# Nanobody variants against NADH-quinone oxidoreductase subunit E

The target is bacterial NADH-quinone oxidoreductase subunit E.

Target sequence: MSPETIHRQVADIIDQHRQKPGALLPILHAIQDTLGFVPPESVFQIALALNRSRAEVHGVITFYHHFRTTPPADHVIQVCRAEACQSMGSDQLVDHVSRRVATCRAGQFDVHPVYCLGLCASAPAMMIDDTLHARVSPQKFDQLVDRLEAHS

Starting nanobody, numbered sequentially along the chain: EVQLVESGGGLVQPGGSLRLSCAASGFTLSSYFMAWYRQAPGKGRELVASILTSGYAIYADSVKGRFTISRDNAKNTLYLQMNSLRPEDTAVYYCAAVDRYHYGSDDEIDYWGQGTLVTVSS

Computed backbone of the complex, before any changes:
């Protein structure tokens, strides 16, 4: 999708909602529903249209964890980086995960650090699409990714 | 050093046309959201038009269909073509630039020009 198309779609959404009381949240939800995320530069368009500060619009986006500012990946991998997990080798796992994901189609996986999954005794731990996985070796990770790639 | 220098203002009769120019230096104009604001006597500044980095244009309702914002990237210059001018368009017109990623706690426009006066009077 071209940048001009994104800007036009955001403008159309704003026009649909701007007359409503409290239009900011409906606009943000509609943008995310339509585009999959709230483009960071849309803050300028929204602020102009609603006669609000960019700081106010940005603050609402960051206050609600529901909103995304990057395109969603097909699968989300959260690797535990808590201190206890790091002493169990999570850094080496993070390196392996990054290399393995790099061989996949762009946008298929998104990898994030997290700092507590509650599984430090079962380290290294990660979450894939809301499913917790414990004692994740490089081999176990590759098997999990292989299954996800085959399904898609 | 960043500079925005407006030109092209003047006295014009109702129904007439003017073209404003804003020469930018110290940055690449197409990397910023660019805008024209205006300030009528006794009033606050208001948005007239903006052009986003993609070239998508935004207009205030009061000027839609009469004004056209554009840019020439080779000359690093922003333009405002003003047609069918009305007495209520009388104002100082300002060129403005906004970094598309600047939205922390500070809402200010990143750079302003000095302004050019447009007077629409019979």
């Amino acid at each position: 999708m071209s940048p001009e198309t994104i800007h036009r779609q955001v403008a159309d959404i704003i026009d649909q909602h701007r007359q409503k009381p409290g239009a900011l949240l409906p606009i943000l939800h509609a943008i995310q529903d339509t585009l999959g995320f709230v483009p960071p530069e849309s803050v300028f368009q929204i602020a102009l249209a609603l006669n609000r500060s960019r700081a106010e619009v940005h603050g609402v986006i960051t206050f609600y964890h529901h909103f995304r500012t990057t395109p969603p990946a097909d699968h989300v991998i959260q690797v535990c980086r808590a201190e206890a997990c790091q002493s169990m080798g999570s850094d080496q796992l993070v390196d392996h995960v990054s290399r393995r994901v790099a061989t996949c189609r762009a946008g298929q996986f998104d990898v994030h650090p997290v700092y507590c999954l509650g599984l430090c005794a079962s380290a290294p731990a990660m979450m894939i699409d809301d499913t917790l996985h414990a004692r994740v070796s490089p081999q176990k990770f590759d098997q999990l990714v292989d299954r996800l790639e085959a399904h898609s | 050093e960043v500079q925005l220098v407006e030109s092209g203002g003047g006295l014009v009769q109702p129904g007439g046309s003017l073209r404003l120019s804003c020469a930018a230096s110290g940055f690449t104009l197409s990397s910023y959201f660019m805008a024209w604001y205006r300030q009528a006597p006794g009033k606050g500044r208001e948005l007239v038009a903006s052009i986003l980095t993609s070239g998508y244009a935004i207009y205030a309702d009061s000027v839609k269909g009469r004004f056209t914002i554009s840019r020439d990237n080779a000359k690093n210059t922003l333009y405002l073509q003003m047609n069918s001018l009305r007495p209520e368009d009388t104002a100082v017109y300002y060129c403005a630039a906004v970094d598309r990623y600047h939205y922390g706690s500070d809402d200010e426009i990143d750079y302003w020009g000095q302004g050019t006066l447009v007077t629409v009077s019979s």

All structures and binding effects described here are computed predictions, not measurements.

## CDR2 and the target helices

Is S50V expected to enhance or reduce affinity?

Prediction: It is expected to reduce it, so the starting design stays. The binder's Ser50, in CDR2, lightly touches target Phe44 and Leu48. Valine might seem a good match for these hydrophobic neighbours, but the variant has no reliably modelled pose. Its branched side chain may need more room than the site offers.

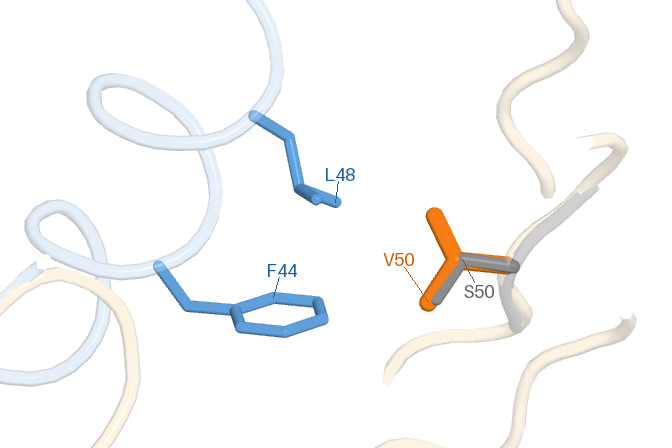
S50V laid onto the earlier design's pose, with the old side chain gray, the new one orange, and target Phe44 and Leu48 blue. Dashes in these pictures mark polar contacts in a single prediction; the description keeps to bonds found in a majority of the models.

Where does the L52Y variant stand relative to the best design so far?

Prediction: Behind it. The binder's Leu52 rests against target His7, Phe44 and Gln45, bridging two helices. With tyrosine, the binder cannot be placed with confidence. A long aromatic side chain with a polar tip probably fits this junction less well.

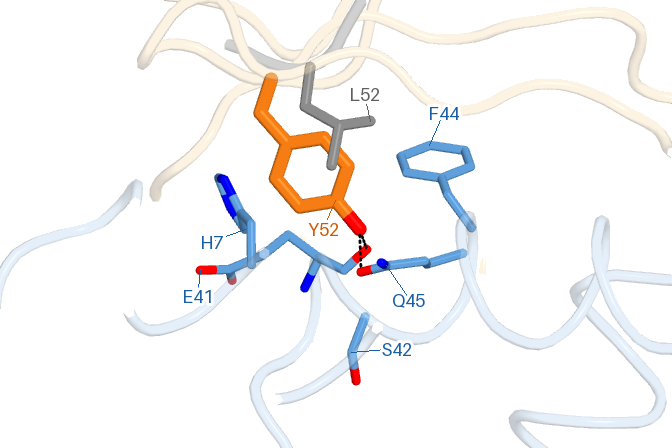
L52Y with target His7, Glu41, Ser42, Phe44 and Gln45.

After L52I and S105M together, does the binder hold the target more or less avidly?

Prediction: Less avidly, it seems. Beforehand, binder Leu52 lies against target His7, Phe44 and Gln45, while Ser105 in CDR3 grazes target Ala55. Afterwards, no dependable pose emerges. Isoleucine's branching near the backbone or methionine's extra length could be responsible, but neither replacement is tested alone.

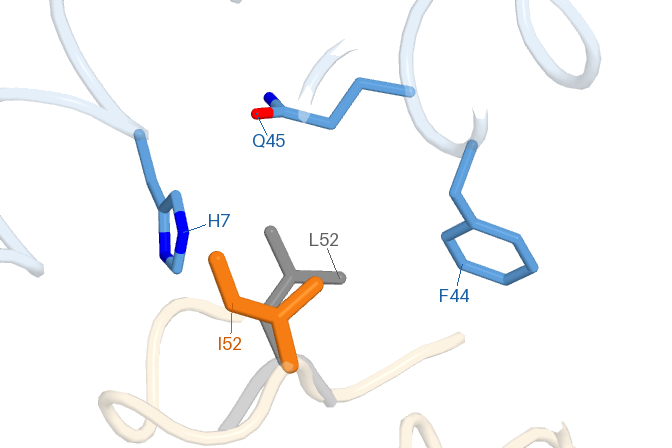
L52I laid onto the earlier design's pose, with target His7, Phe44 and Gln45.

Should Y56I raise or lower affinity?

Prediction: It is expected to lower it. Tyr56 in CDR2 covers target His7, Arg8 and Ala11 along one helix, whereas the isoleucine variant's placement is uncertain. A broad ring plausibly spans this surface in a way that a compact aliphatic group cannot. The starting design remains the best so far.

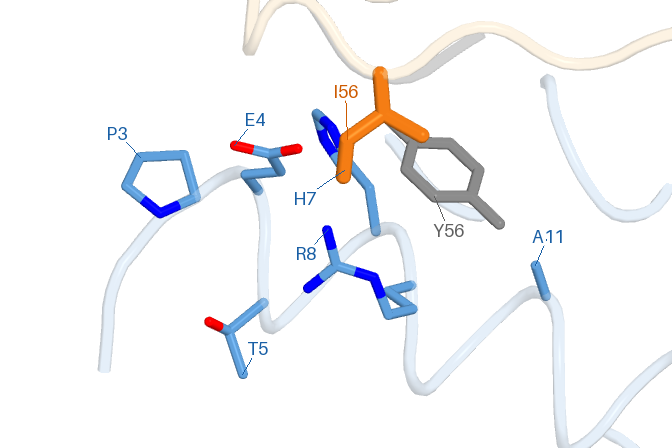
Y56I laid onto the earlier design's pose, with target Pro3, Glu4, Thr5, His7, Arg8 and Ala11.

## CDR3 and the edges of the interface

How does the R100P variant compare with the best design so far?

Prediction: It is far ahead, and R100P is carried forward. In CDR3, Arg100 only brushes target Glu41, and proline brushes both Pro40 and Glu41. The larger changes lie elsewhere in the loop. Binder Ser105 gains a backbone-to-backbone hydrogen bond with target Ala55, and binder Asp110 gains a salt bridge with target Arg54, although binder Asp107 stops resting on target Ser53. Proline restricts the backbone, so it may hold CDR3 in a shape that suits these new bonds.

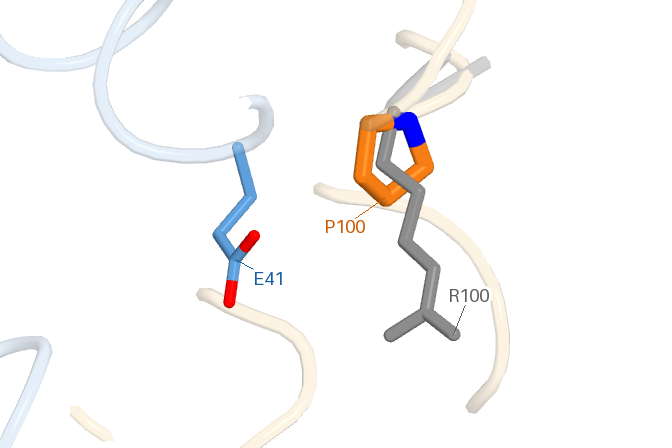
R100P with target Glu41.

After I109A, does the binder engage the target more or less avidly?

Prediction: More avidly, it seems, and I109A is kept. Both isoleucine and alanine at this CDR3 position make only glancing contact with target Arg54, but binder Asp106 gains a hydrogen bond to target Ser53. Removing bulk may let the loop settle more comfortably against the target.

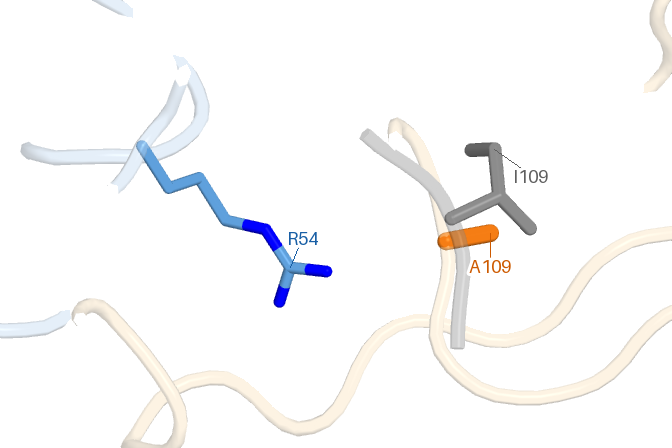
I109A with target Arg54.

Is I58F expected to be affinity-enhancing or affinity-reducing?

Prediction: Expected to be neither, so isoleucine stays. Ile58 in CDR2 skims target Gln45 and Leu48, while phenylalanine sits more fully against Leu48. That closer hydrophobic contact brings no clear advantage, for reasons the contacts do not reveal.

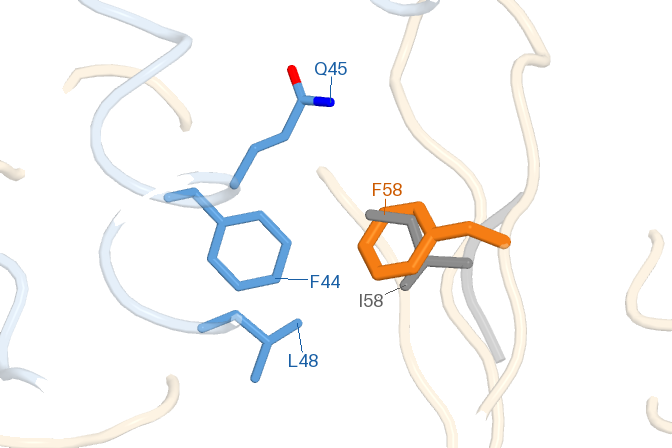
I58F with target Phe44, Gln45 and Leu48.

Where does a variant with D99Y and G104F stand against the best design so far?

Prediction: Far behind. Binder position 99 grazes target Arg54 as either aspartate or tyrosine. Binder Gly104 lightly touches target Ala55, whereas phenylalanine lies against target His58. Losing glycine's backbone freedom or aspartate's charge may disturb CDR3 enough to outweigh that new contact, but the two effects cannot be separated.

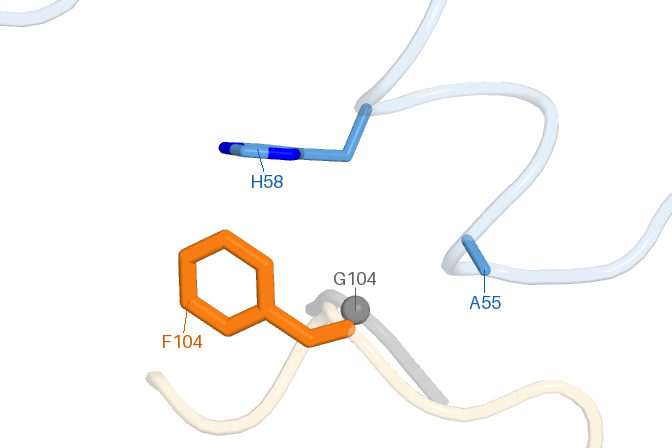
G104F with target Ala55 and His58.

## Around target Phe44 and Leu48

With F33L, is the target bound more or less avidly?

Prediction: Less avidly, it seems. Phe33 in CDR1 sits against target Glu41 and Phe44. Leucine keeps both partners, and binder Thr53 even gains packing and hydrogen bonds with target Glu41, so the contacts alone do not explain the decline. An aromatic ring may simply match target Phe44 better.

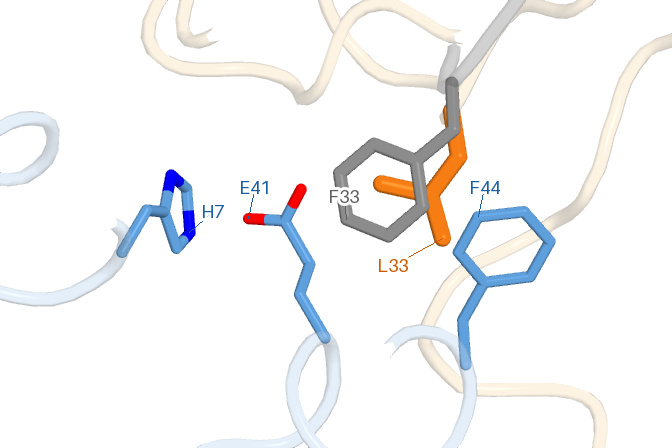
F33L with target His7, Glu41 and Phe44.

Are V98Y and S105N together expected to enhance or reduce affinity?

Prediction: They are expected to reduce it greatly. In CDR3, tyrosine keeps Val98's contacts with target Phe44 and Arg54. Binder Ser105, however, hydrogen-bonds to target Arg54 and the Ala55 backbone, while asparagine merely brushes Ala55.

Binder Asp106 also loses its hydrogen bond to target Ser53, and binder Asp110 its salt bridge to target Arg54. Binder Asp107 takes up a salt bridge with that arginine, exchanges one hydrogen bond to it for another, and leans on target Ser53. This suggests an unfavorable loop rearrangement, which either replacement could cause.

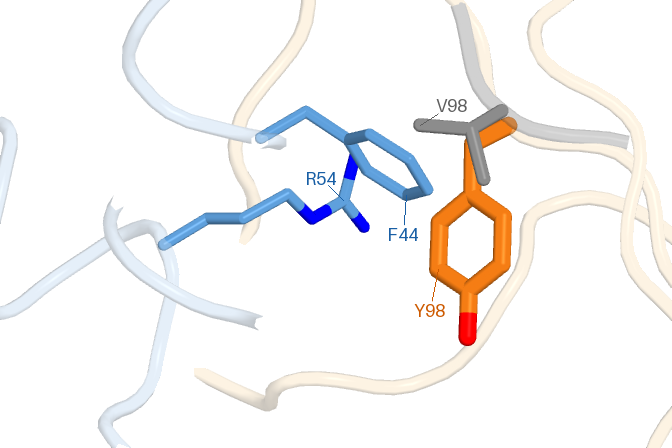
V98Y with target Phe44 and Arg54.

Where does V98T place the binder relative to the best design so far?

Prediction: Far behind. Binder Val98 nestles against target Phe44 and Arg54, whereas threonine keeps no steady contact with the target. The two side chains are nearly the same shape, with a hydroxyl in place of one methyl, so this site probably needs a nonpolar surface.

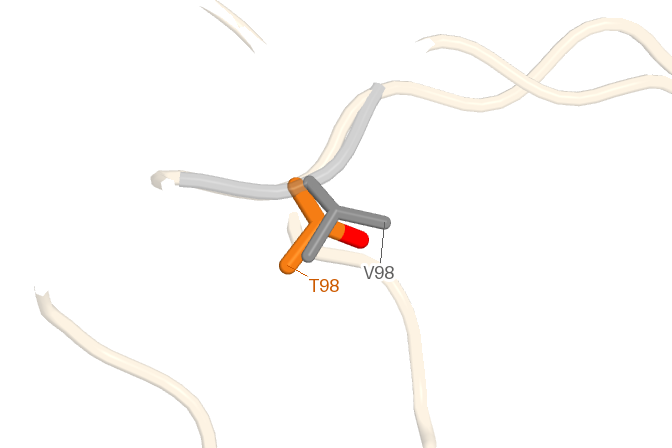
V98T, with the old binder laid onto the new pose.

After I58V, does the binder grip the target more or less avidly?

Prediction: Less avidly, it appears. Binder Ile58 just reaches target Gln45 and Leu48, and the shorter valine retains only a light touch on Leu48. Since phenylalanine is tolerated here, the position seems to need a minimum reach, with little reward for further bulk.

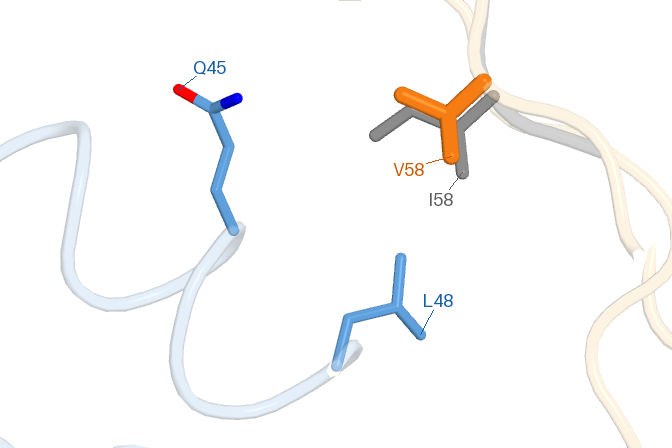
I58V with target Gln45 and Leu48.

## The CDR3 and CDR1 loops

Is D99E expected to strengthen or weaken binding?

Prediction: Neither, and aspartate is retained. At this CDR3 position, both acids make only marginal contact with target Arg54. Glutamate preserves the charge, and its extra methylene apparently reaches nothing useful.

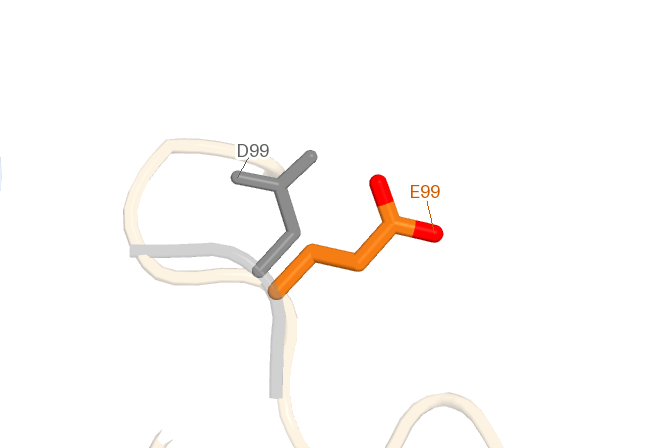
Close-up of D99E in the binder.

How does a variant with L29F and H102Y stand against the best design so far?

Prediction: Ahead of it, and both replacements are carried forward. Position 29 in CDR1 has no lasting target contact before or after. Position 102 in CDR3 hydrogen-bonds to target Arg54 through its backbone with either side chain. Nearby, binder Pro100 now settles against target Glu41. The benefit may come from subtle loop shaping, but it cannot be assigned to either replacement alone.

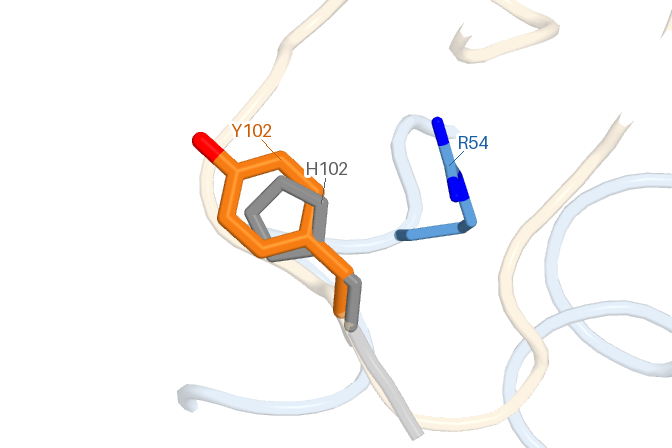
H102Y with target Arg54.

After D106T, is binding more or less avid?

Prediction: Much less avid, it seems. Asp106 in CDR3 only skims target Ser53 and Ala55 in the best design so far. With threonine, the binder adopts a different pose, in which this residue meets target Thr70. Aspartate may support the loop's shape or complement the positive charge of nearby target Arg54.

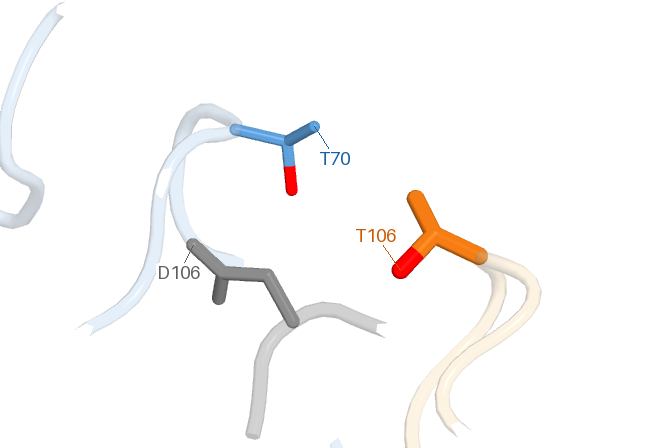
D106T with target Thr70, the old binder laid onto the new pose.

Is F33H expected to enhance or reduce affinity?

Prediction: It is expected to reduce it sharply, so phenylalanine stays. Binder Phe33 rests on target Glu41 and Phe44. Histidine instead touches and hydrogen-bonds to target Ser98 in a different pose. Taken with F33L, this suggests that the original site prefers a ring that is both aromatic and hydrophobic.

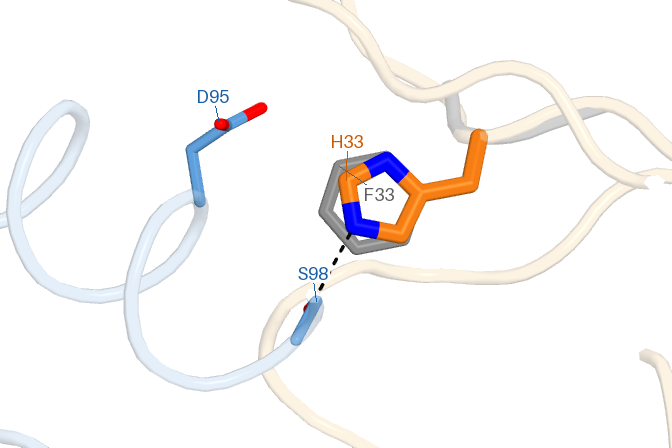
F33H with target Asp95 and Ser98, the old binder laid onto the new pose.

## The whole interface

The best design overall carries L29F, R100P, H102Y and I109A. It is predicted to bind far better than the starting design, and its interface is modelled with confidence.

Final sequence: EVQLVESGGGLVQPGGSLRLSCAASGFTFSSYFMAWYRQAPGKGRELVASILTSGYAIYADSVKGRFTISRDNAKNTLYLQMNSLRPEDTAVYYCAAVDPYYYGSDDEADYWGQGTLVTVSS

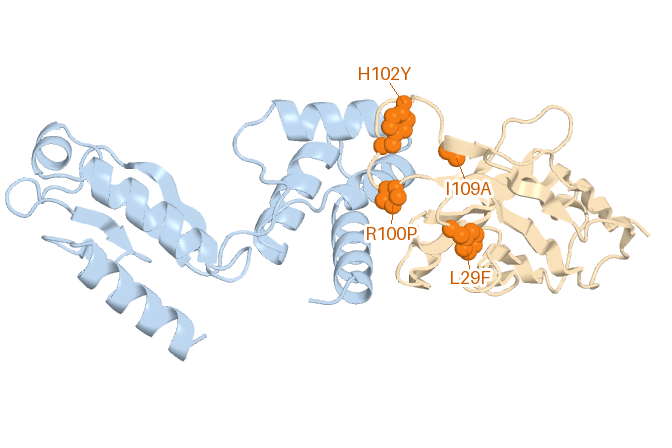
The final complex, with the target pale blue, the binder pale orange, and side chains that differ from the start as orange spheres.

What does this target want from a binder?

The predictions favor a closely fitted, mostly nonpolar surface around target Phe44. The binder supplies a hydrophobic ring at Phe33, a small side chain at Ser50, and aliphatic groups at Leu52 and Val98. Beside them, framework Leu47 and a hydrophobic residue at least as large as isoleucine at binder position 58 cover target Leu48. On the helix bearing target His7, binder Ser54 provides a hydrogen bond and Tyr56 a broad aromatic face.

They also favor a CDR3 arranged around target Arg54, which receives backbone hydrogen bonds from binder Tyr102 and Asp107 and a salt bridge from Asp110. Binder Tyr101 covers target Pro40 and Glu41, while binder Tyr103 lies among target Pro40, Val43, Arg54 and His58. Proline at binder position 100, alanine at 109 and aspartate at 106 appear to help largely by supporting this arrangement, as may Phe29 and Tyr102 taken together.

The replacements to avoid, according to the predictions, add polarity at binder positions 33 or 98, add bulk at 50 or 52, remove the ring at 33 or 56, or shorten 58. Even CDR3 residues with little direct contact deserve care, since they produce some of the largest predicted changes in either direction.